# Side-chain requirements of a bromodomain binding site

The target, the bromodomain of a bilaterian protein, posed a problem of mixed chemistry. Its site placed aromatic and aliphatic side chains beside amides, opposite charges and loop backbone, so a binder had to cover nonpolar surface without stranding polar groups. The starting binder was a helical protein of 68 residues. Nothing was measured experimentally: all structures and binding effects described here were computed.

Target sequence: MLNLLGEMECHEHAWPFLVPVNTKQFPQYRKVIKSPMDLSTIKRKLQDSSYKCKEEFAQDVRLIFSNCEEFNEDYSPVGRAGHTMRQFFELKWNQTEQ

Starting binder sequence: SIPLMLLEFWRAYKSGRMSLDEAEEFYEEAMEELRRELDEESDEYKYYAELFYEIYQSVLALRARASQ

Modelled complex:
Amino acid sequence: MLNLLGEMECHEHAWPFLVPVNTKQFPQYRKVIKSPMDLSTIKRKLQDSSYKCKEEFAQDVRLIFSNCEEFNEDYSPVGRAGHTMRQFFELKWNQTEQ
Amino acid sequence: SIPLMLLEFWRAYKSGRMSLDEAEEFYEEAMEELRRELDEESDEYKYYAELFYEIYQSVLALRARASQ
């Protein structure tokens, strides 16, 4: 899990998802997005042993991408990055489950 | 870092509060850093350069519309 997270963080398209959305800069974000998630938060949760199983980790990763689709237009720079990163994650995740 | 600079620029643009002067200064600084860190013929350089330019142009368009 930590190795896959590192690969995601180093991906050139990961830039929108590296740190939490700043709700002071975007006050409406929490009204639209009920459960914010980002790669730095997932890393902290891994380091704190917050996940009971690998499926909880995958659930948080997928939450990043569903939040992205909800808040961003598909053709926007962030929307495109979200689709790319989801495809990258799911390919790597399927390989890991093998 | 280039990815965090890109995110900062995007968020400043999306907040609607970035001035033209701030956008120009940020764009120049970001492109200087990009040239320092990456080979300009690399795919990574081209990806980031295109996005920095796209965001800068988006601020110009936003401010042109706001001045009407």

Each step edited the binder and compared the variant with the running best, initially the starting design.

## Step 1

Trp10Tyr/Arg11Val/Lys14Tyr/Tyr47His was predicted to be very harmful. In the starting design, these positions had covered the target's Trp15 from both the first and third helices and engaged its Gln25 and Phe26. The variant could not be placed reliably, leaving the responsible edit unknown.

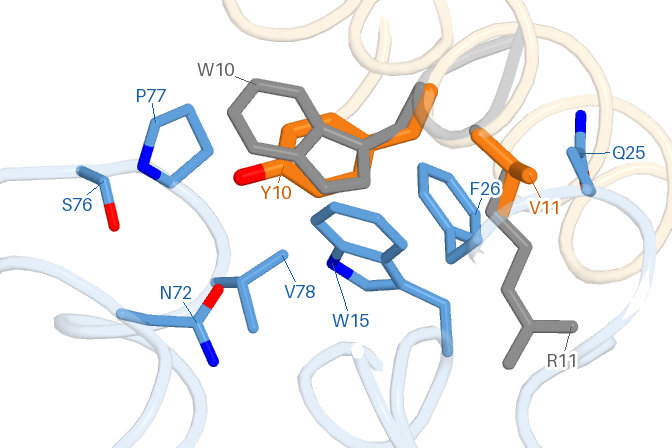
Arg11Val and Trp10Tyr overlaid on the earlier pose near target Trp15, Phe26 and Val78, with old side chains gray, new ones orange and target residues blue. The close-ups each come from a single predicted structure, whose polar contacts are dashed; the description keeps to bonds found in a majority of the models.

## Step 2

Glu8Gln left predicted affinity about the same and was not retained. Neither the acid nor the amide at this first-helix position held a lasting contact with the target.

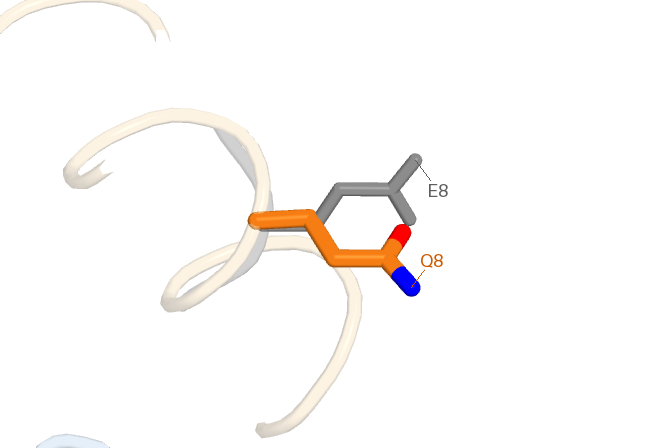
Glu8Gln, with no target residue near enough to draw.

## Step 3

Leu51Thr was predicted to bind better and became the running best. In the third helix, leucine had touched the target's Trp15 and Pro77, whereas threonine kept only Trp15. The binder's Glu54 now rested against Pro77, although its Tyr48 lost a backbone hydrogen bond to target Glu12. The smaller side chain may have let the helix settle more comfortably.

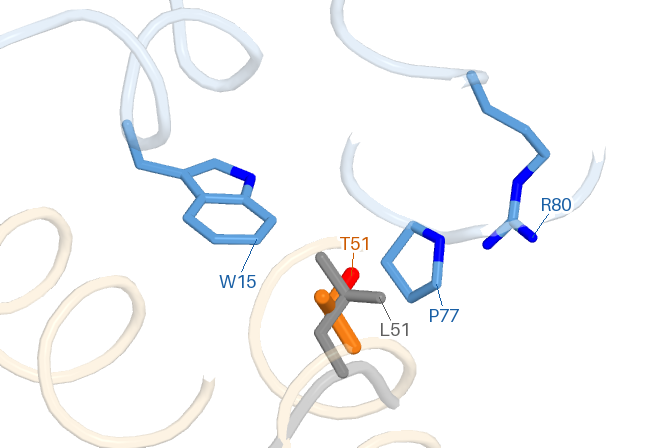
Leu51Thr beside target Trp15, Pro77 and Arg80.

## Step 4

Leu7Ile/Arg11Tyr/Ser15Tyr/Glu44Asp was far inferior by the score. Binder Ile7 lost leucine's contact with target Pro16, and Tyr11 gave up arginine's hydrogen bonds to target Pro20 and Gln25. The new Tyr15 reached the target's Phe26 and Phe71, but Asp44 still held a negative charge near its Glu12. No single edit could be blamed.

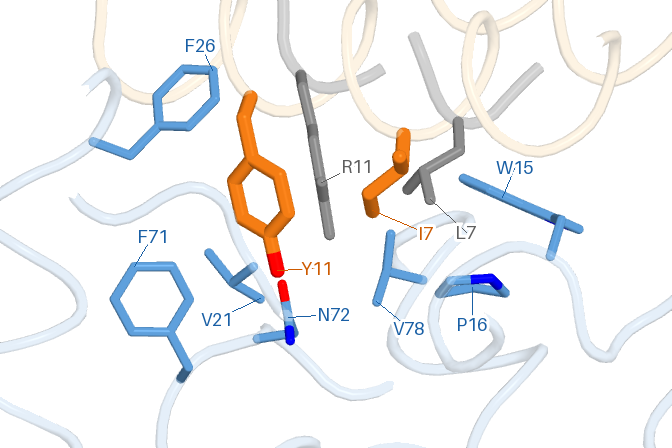
Arg11Tyr and Leu7Ile near target Trp15, Pro16, Val21 and Phe26.

## Step 5

Trp10Tyr/Arg11Tyr/Glu44Met had lower predicted affinity. Binder Tyr10 preserved tryptophan's contacts with target Trp15, Pro77 and Val78, and Met44 removed the like-charge pairing with target Glu12. Tyr11, however, touched only the target's Phe26. Neither new tyrosine formed a hydrogen bond across the interface, so their hydroxyls may have been poorly accommodated.

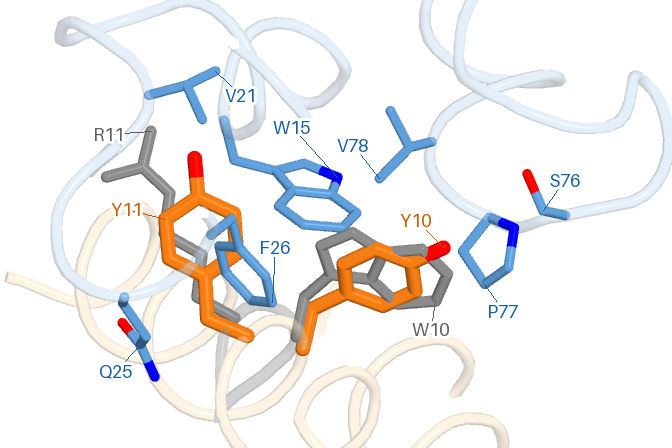
Trp10Tyr and Arg11Tyr near target Trp15, Phe26, Pro77 and Val78.

## Step 6

Ala30Gly was predicted to be harmless but brought no gain and was dropped. This second-helix position had no stable target contact in either form. The hydrogen bond from binder Tyr48 to target Glu12 reappeared, without evident benefit.

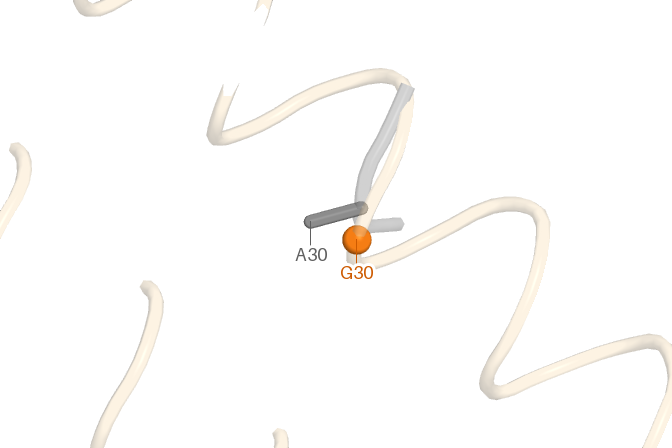
Ala30Gly, too far from the target for any of its residues to be drawn.

## Step 7

Arg11Tyr alone scored about level with the running best and was not adopted. Tyrosine lay against the target's Gln25 and Phe26, while binder Pro3 gained target Leu18. This packing apparently offset the loss of arginine's hydrogen bonds, and the edit by itself could not explain steps 4 and 5.

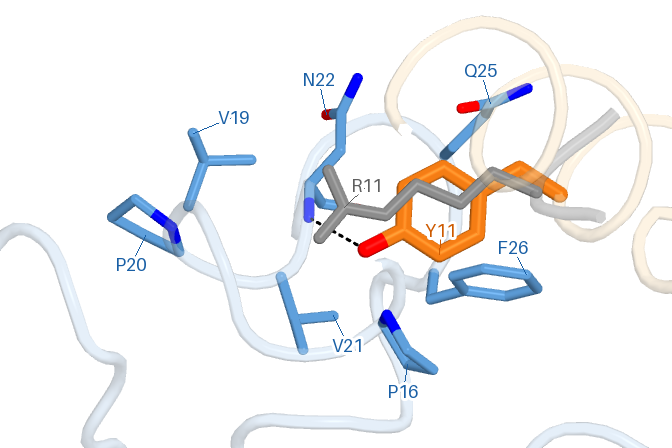
Arg11Tyr beside target Pro20, Val21, Gln25 and Phe26.

## Step 8

Leu6Met/Leu7Phe/Ala12Pro was expected to be a much weaker binder. Both leucines had leaned on the target's Trp15, and no dependable pose emerged without them. Proline may have disrupted the first helix, or phenylalanine may have crowded the interface.

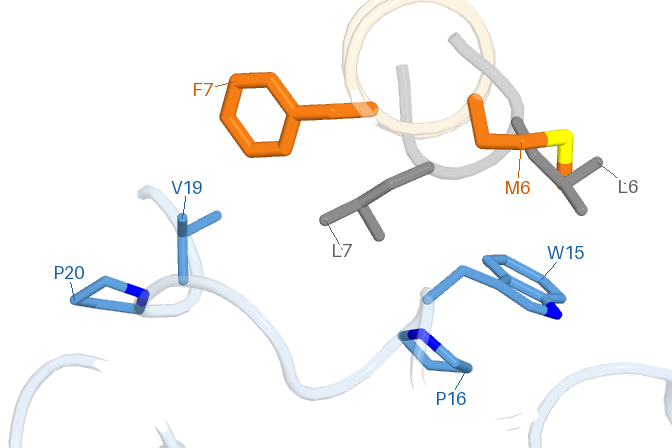
Leu7Phe and Leu6Met overlaid on the earlier pose near target Trp15 and Pro16.

## Step 9

Arg11Tyr/Glu44Phe/Glu54Lys was predicted to bind worse. Binder Tyr11 contacted target Val21 and Phe26, and Phe44 lay against target Glu12. Lys54 replaced a salt bridge to the target's Arg80 with two adjacent positive charges, a plausible though unisolated cause.

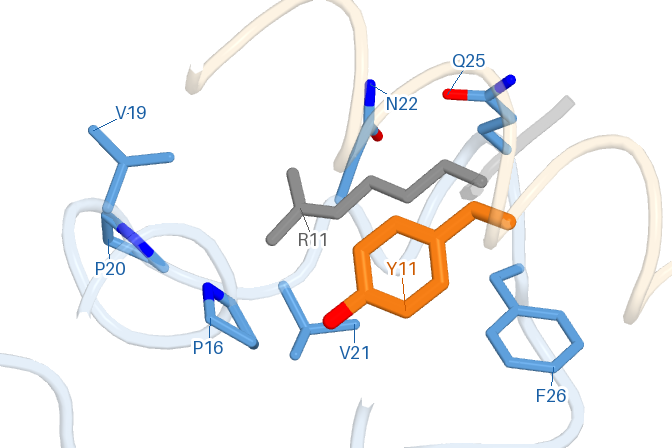
Arg11Tyr near target Val21, Gln25 and Phe26.

## Step 10

With Lys14Ser/Glu44Asp/Tyr47Asp/Tyr48Thr, predicted affinity was far lower. Binder Tyr47 had spanned the target's Glu12, His13 and Trp15, with Tyr48 also on Glu12 and Lys14 on Phe26. The variant's placement was uncertain, but removing two rings and adding an acid near Glu12 probably suited this patch badly.

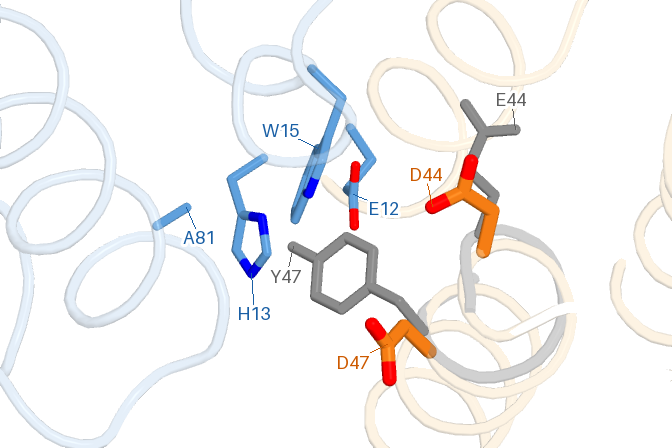
Tyr47Asp and Glu44Asp overlaid on the earlier pose near target Glu12, His13 and Trp15.

## Step 11

Leu7Thr/Trp10Tyr/Arg11Tyr was superior by the score, and all three edits joined Thr51 in the running best. Binder Thr7 gave up leucine's contact with target Pro16 but hydrogen-bonded to the backbone of Trp15. Tyr10 left target Pro77 and bonded to Asn72, while Tyr11 nestled among the target's Val21, Phe26 and Phe71.

The same tyrosines had appeared in step 5, alongside Leu7 and Met44. A small hydroxyl-bearing residue at position 7 may have allowed both rings to seat differently, although Leu7Thr was never tested alone.

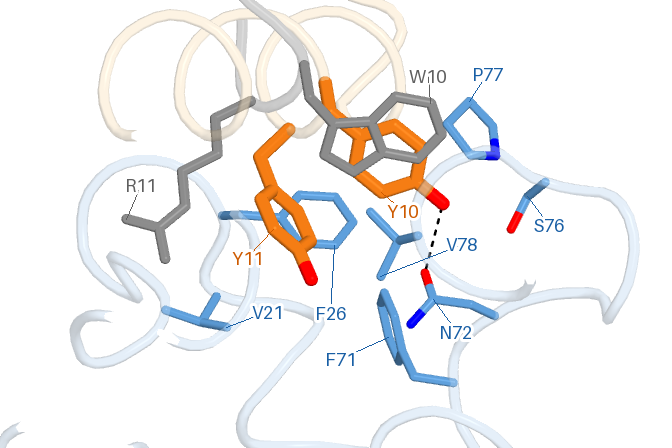
Arg11Tyr and Trp10Tyr among target Val21, Phe26, Phe71 and Asn72.

## Step 12

Leu6Glu/Tyr11Lys/Arg17Leu/Glu54Ala was predicted to be severely harmful, and no trustworthy pose was obtained. The edits put charges at two positions that had packed against the target, including one beside Trp15. They also removed the side chains bonded to the target's Gln25 backbone and Arg80. Any of these losses could have contributed.

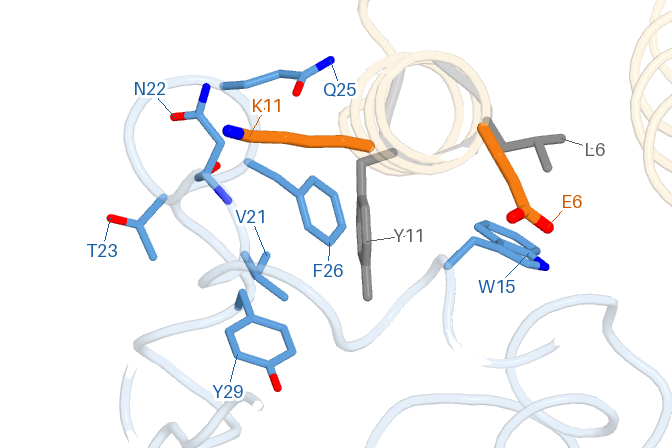
Tyr11Lys and Leu6Glu overlaid on the earlier pose near target Trp15, Val21 and Phe26.

## Step 13

Ser15Val/Glu54Phe/Ile55Val was predicted to bind much worse. Binder Val15 added target Gln28, and position 55 still only grazed target Pro77. Phe54 stayed against Pro77 but could not form the salt bridge with target Arg80. New contacts from the binder's Tyr10 and Tyr11 apparently did not compensate for this and for lost packing at Lys14 and Tyr48.

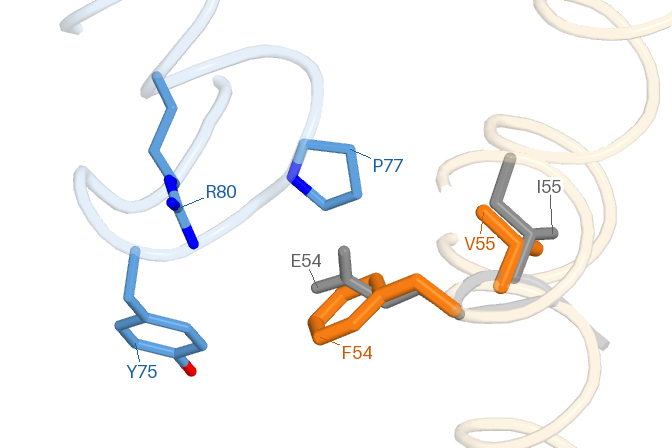
Glu54Phe and Ile55Val near target Tyr75, Pro77 and Arg80.

## Step 14

Glu44Met/Tyr48Phe/Thr51Ile/Glu54Asn gave a much lower predicted affinity. Lacking a hydroxyl, binder Phe48 lost the hydrogen bond to the target's Glu12 backbone and contacted Trp15 instead. Ile51 reached target Pro77, as leucine once had, Asn54 disengaged, and Met44 remained marginal. The third helix thus lost polar links to both Glu12 and Arg80, which may explain the decline.

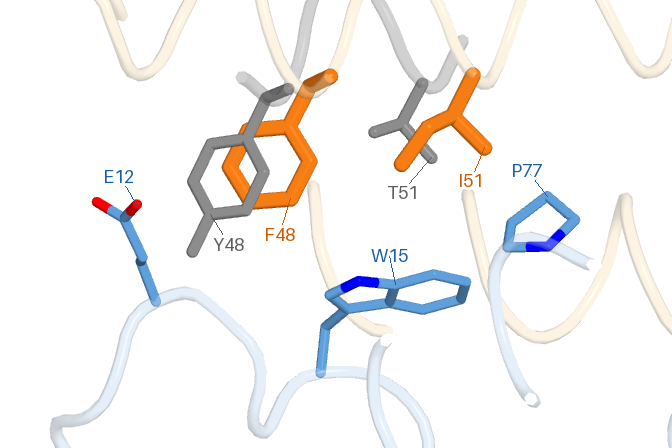
Tyr48Phe and Thr51Ile near target Glu12, Trp15 and Pro77.

## Step 15

Glu8Gln/Ala12Ser/Lys14Arg/Glu44Met was expected to be a stronger binder, and all four edits were carried forward. Lysine at binder position 14 had rested on target Phe26. Arginine, with more hydrogen-bond donors, instead lay against target Phe71 and bonded to its backbone and to Asn72. Binder Gln8, idle in step 2, now bonded to target Gln25, while Ser12 only brushed Phe26. Met44 placed an uncharged chain against target Glu12. The individual contributions remained unresolved.

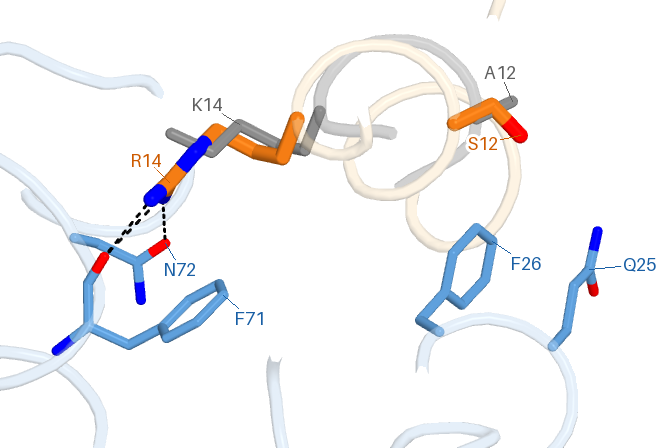
Lys14Arg and Ala12Ser near target Gln25, Phe26, Phe71 and Asn72.

## Step 16

Tyr10Leu alone was far inferior by the score and left the pose undetermined. Tyrosine had contacted the target's Trp15, Asn72 and Val78 and hydrogen-bonded to Asn72. Since tryptophan had served here without that bond, leucine probably lacked the necessary aromatic surface and reach.

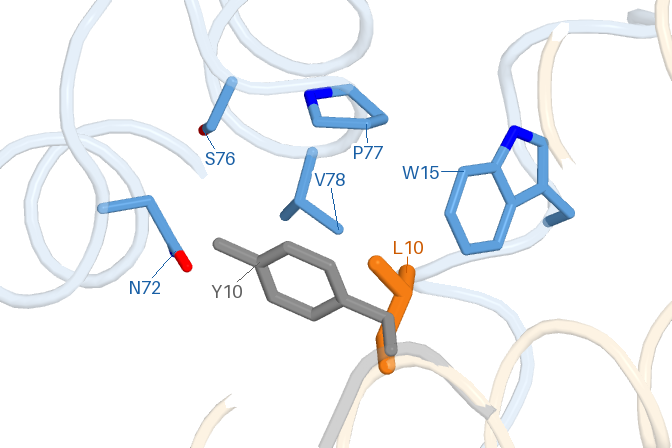
Tyr10Leu overlaid on the earlier pose near target Trp15, Asn72 and Val78.

## Step 17

Leu6Ile/Gln8Gly/Arg14Asn/Glu54Asp was predicted to bind far worse, with no convincing pose. Binder Gly8 lacked a side chain to bond with target Gln25, and Ile6 altered the shape presented to Trp15. Asn14 and Asp54 may have been too short to reach the target's Asn72 and Arg80, respectively.

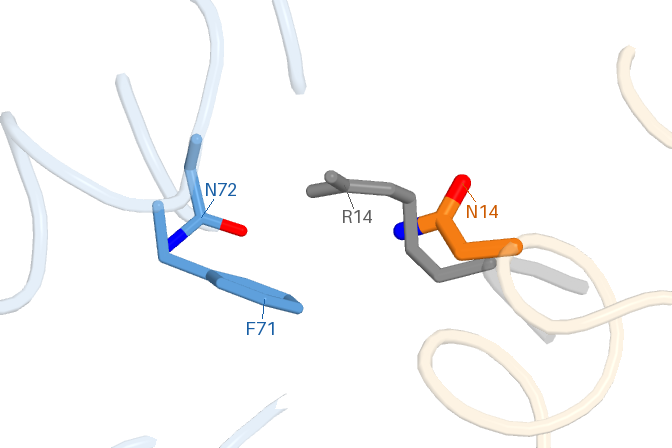
Arg14Asn overlaid on the earlier pose near target Phe71 and Asn72.

## The resulting design and the site's preferences

The overall best design came from step 15 and carried Leu7Thr/Glu8Gln/Trp10Tyr/Arg11Tyr/Ala12Ser/Lys14Arg/Glu44Met/Leu51Thr. Its predicted affinity was far higher than that of the start, and its interface was modelled with confidence.

Final binder sequence: SIPLMLTQFYYSYRSGRMSLDEAEEFYEEAMEELRRELDEESDMYKYYAETFYEIYQSVLALRARASQ

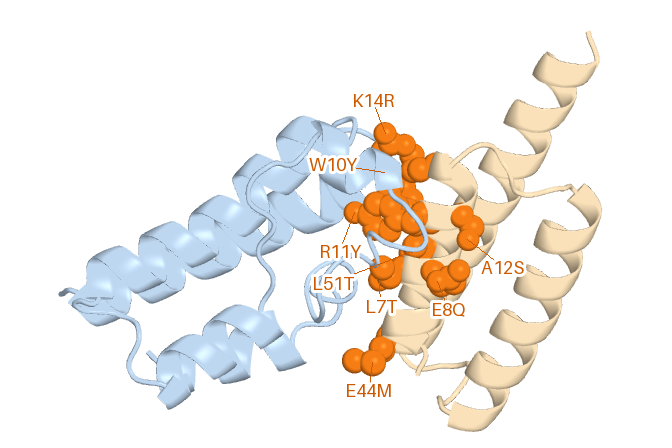
The final complex, with the target pale blue, the binder pale orange and side chains differing from the start as orange spheres.

The predictions favored enclosing the target's Trp15 between two helices, using binder Pro3, Leu6, Tyr10 and Tyr47 together with compact threonines at 7 and 51. Position 10 called for an aromatic ring, with tyrosine also able to bond to target Asn72. Tyrosine at 11, in combination with Thr7 and Tyr10, fitted among the target's Val21, Phe26, Tyr29 and Phe71.

Around this core, the predictions favored polar side chains long enough to reach their partners: binder Gln8 and Arg17 for target Gln25, Arg14 for Phe71 and Asn72, and Glu54 for Arg80. Near the target's Glu12, the best design presented tyrosines at 47 and 48 and an uncharged residue at 44.

The clearest change to avoid was leucine at position 10. Evidence from combined edits also argued against replacing Glu54, Tyr47 or Tyr48, placing proline within the first helix, or putting added charge beside the target's Trp15.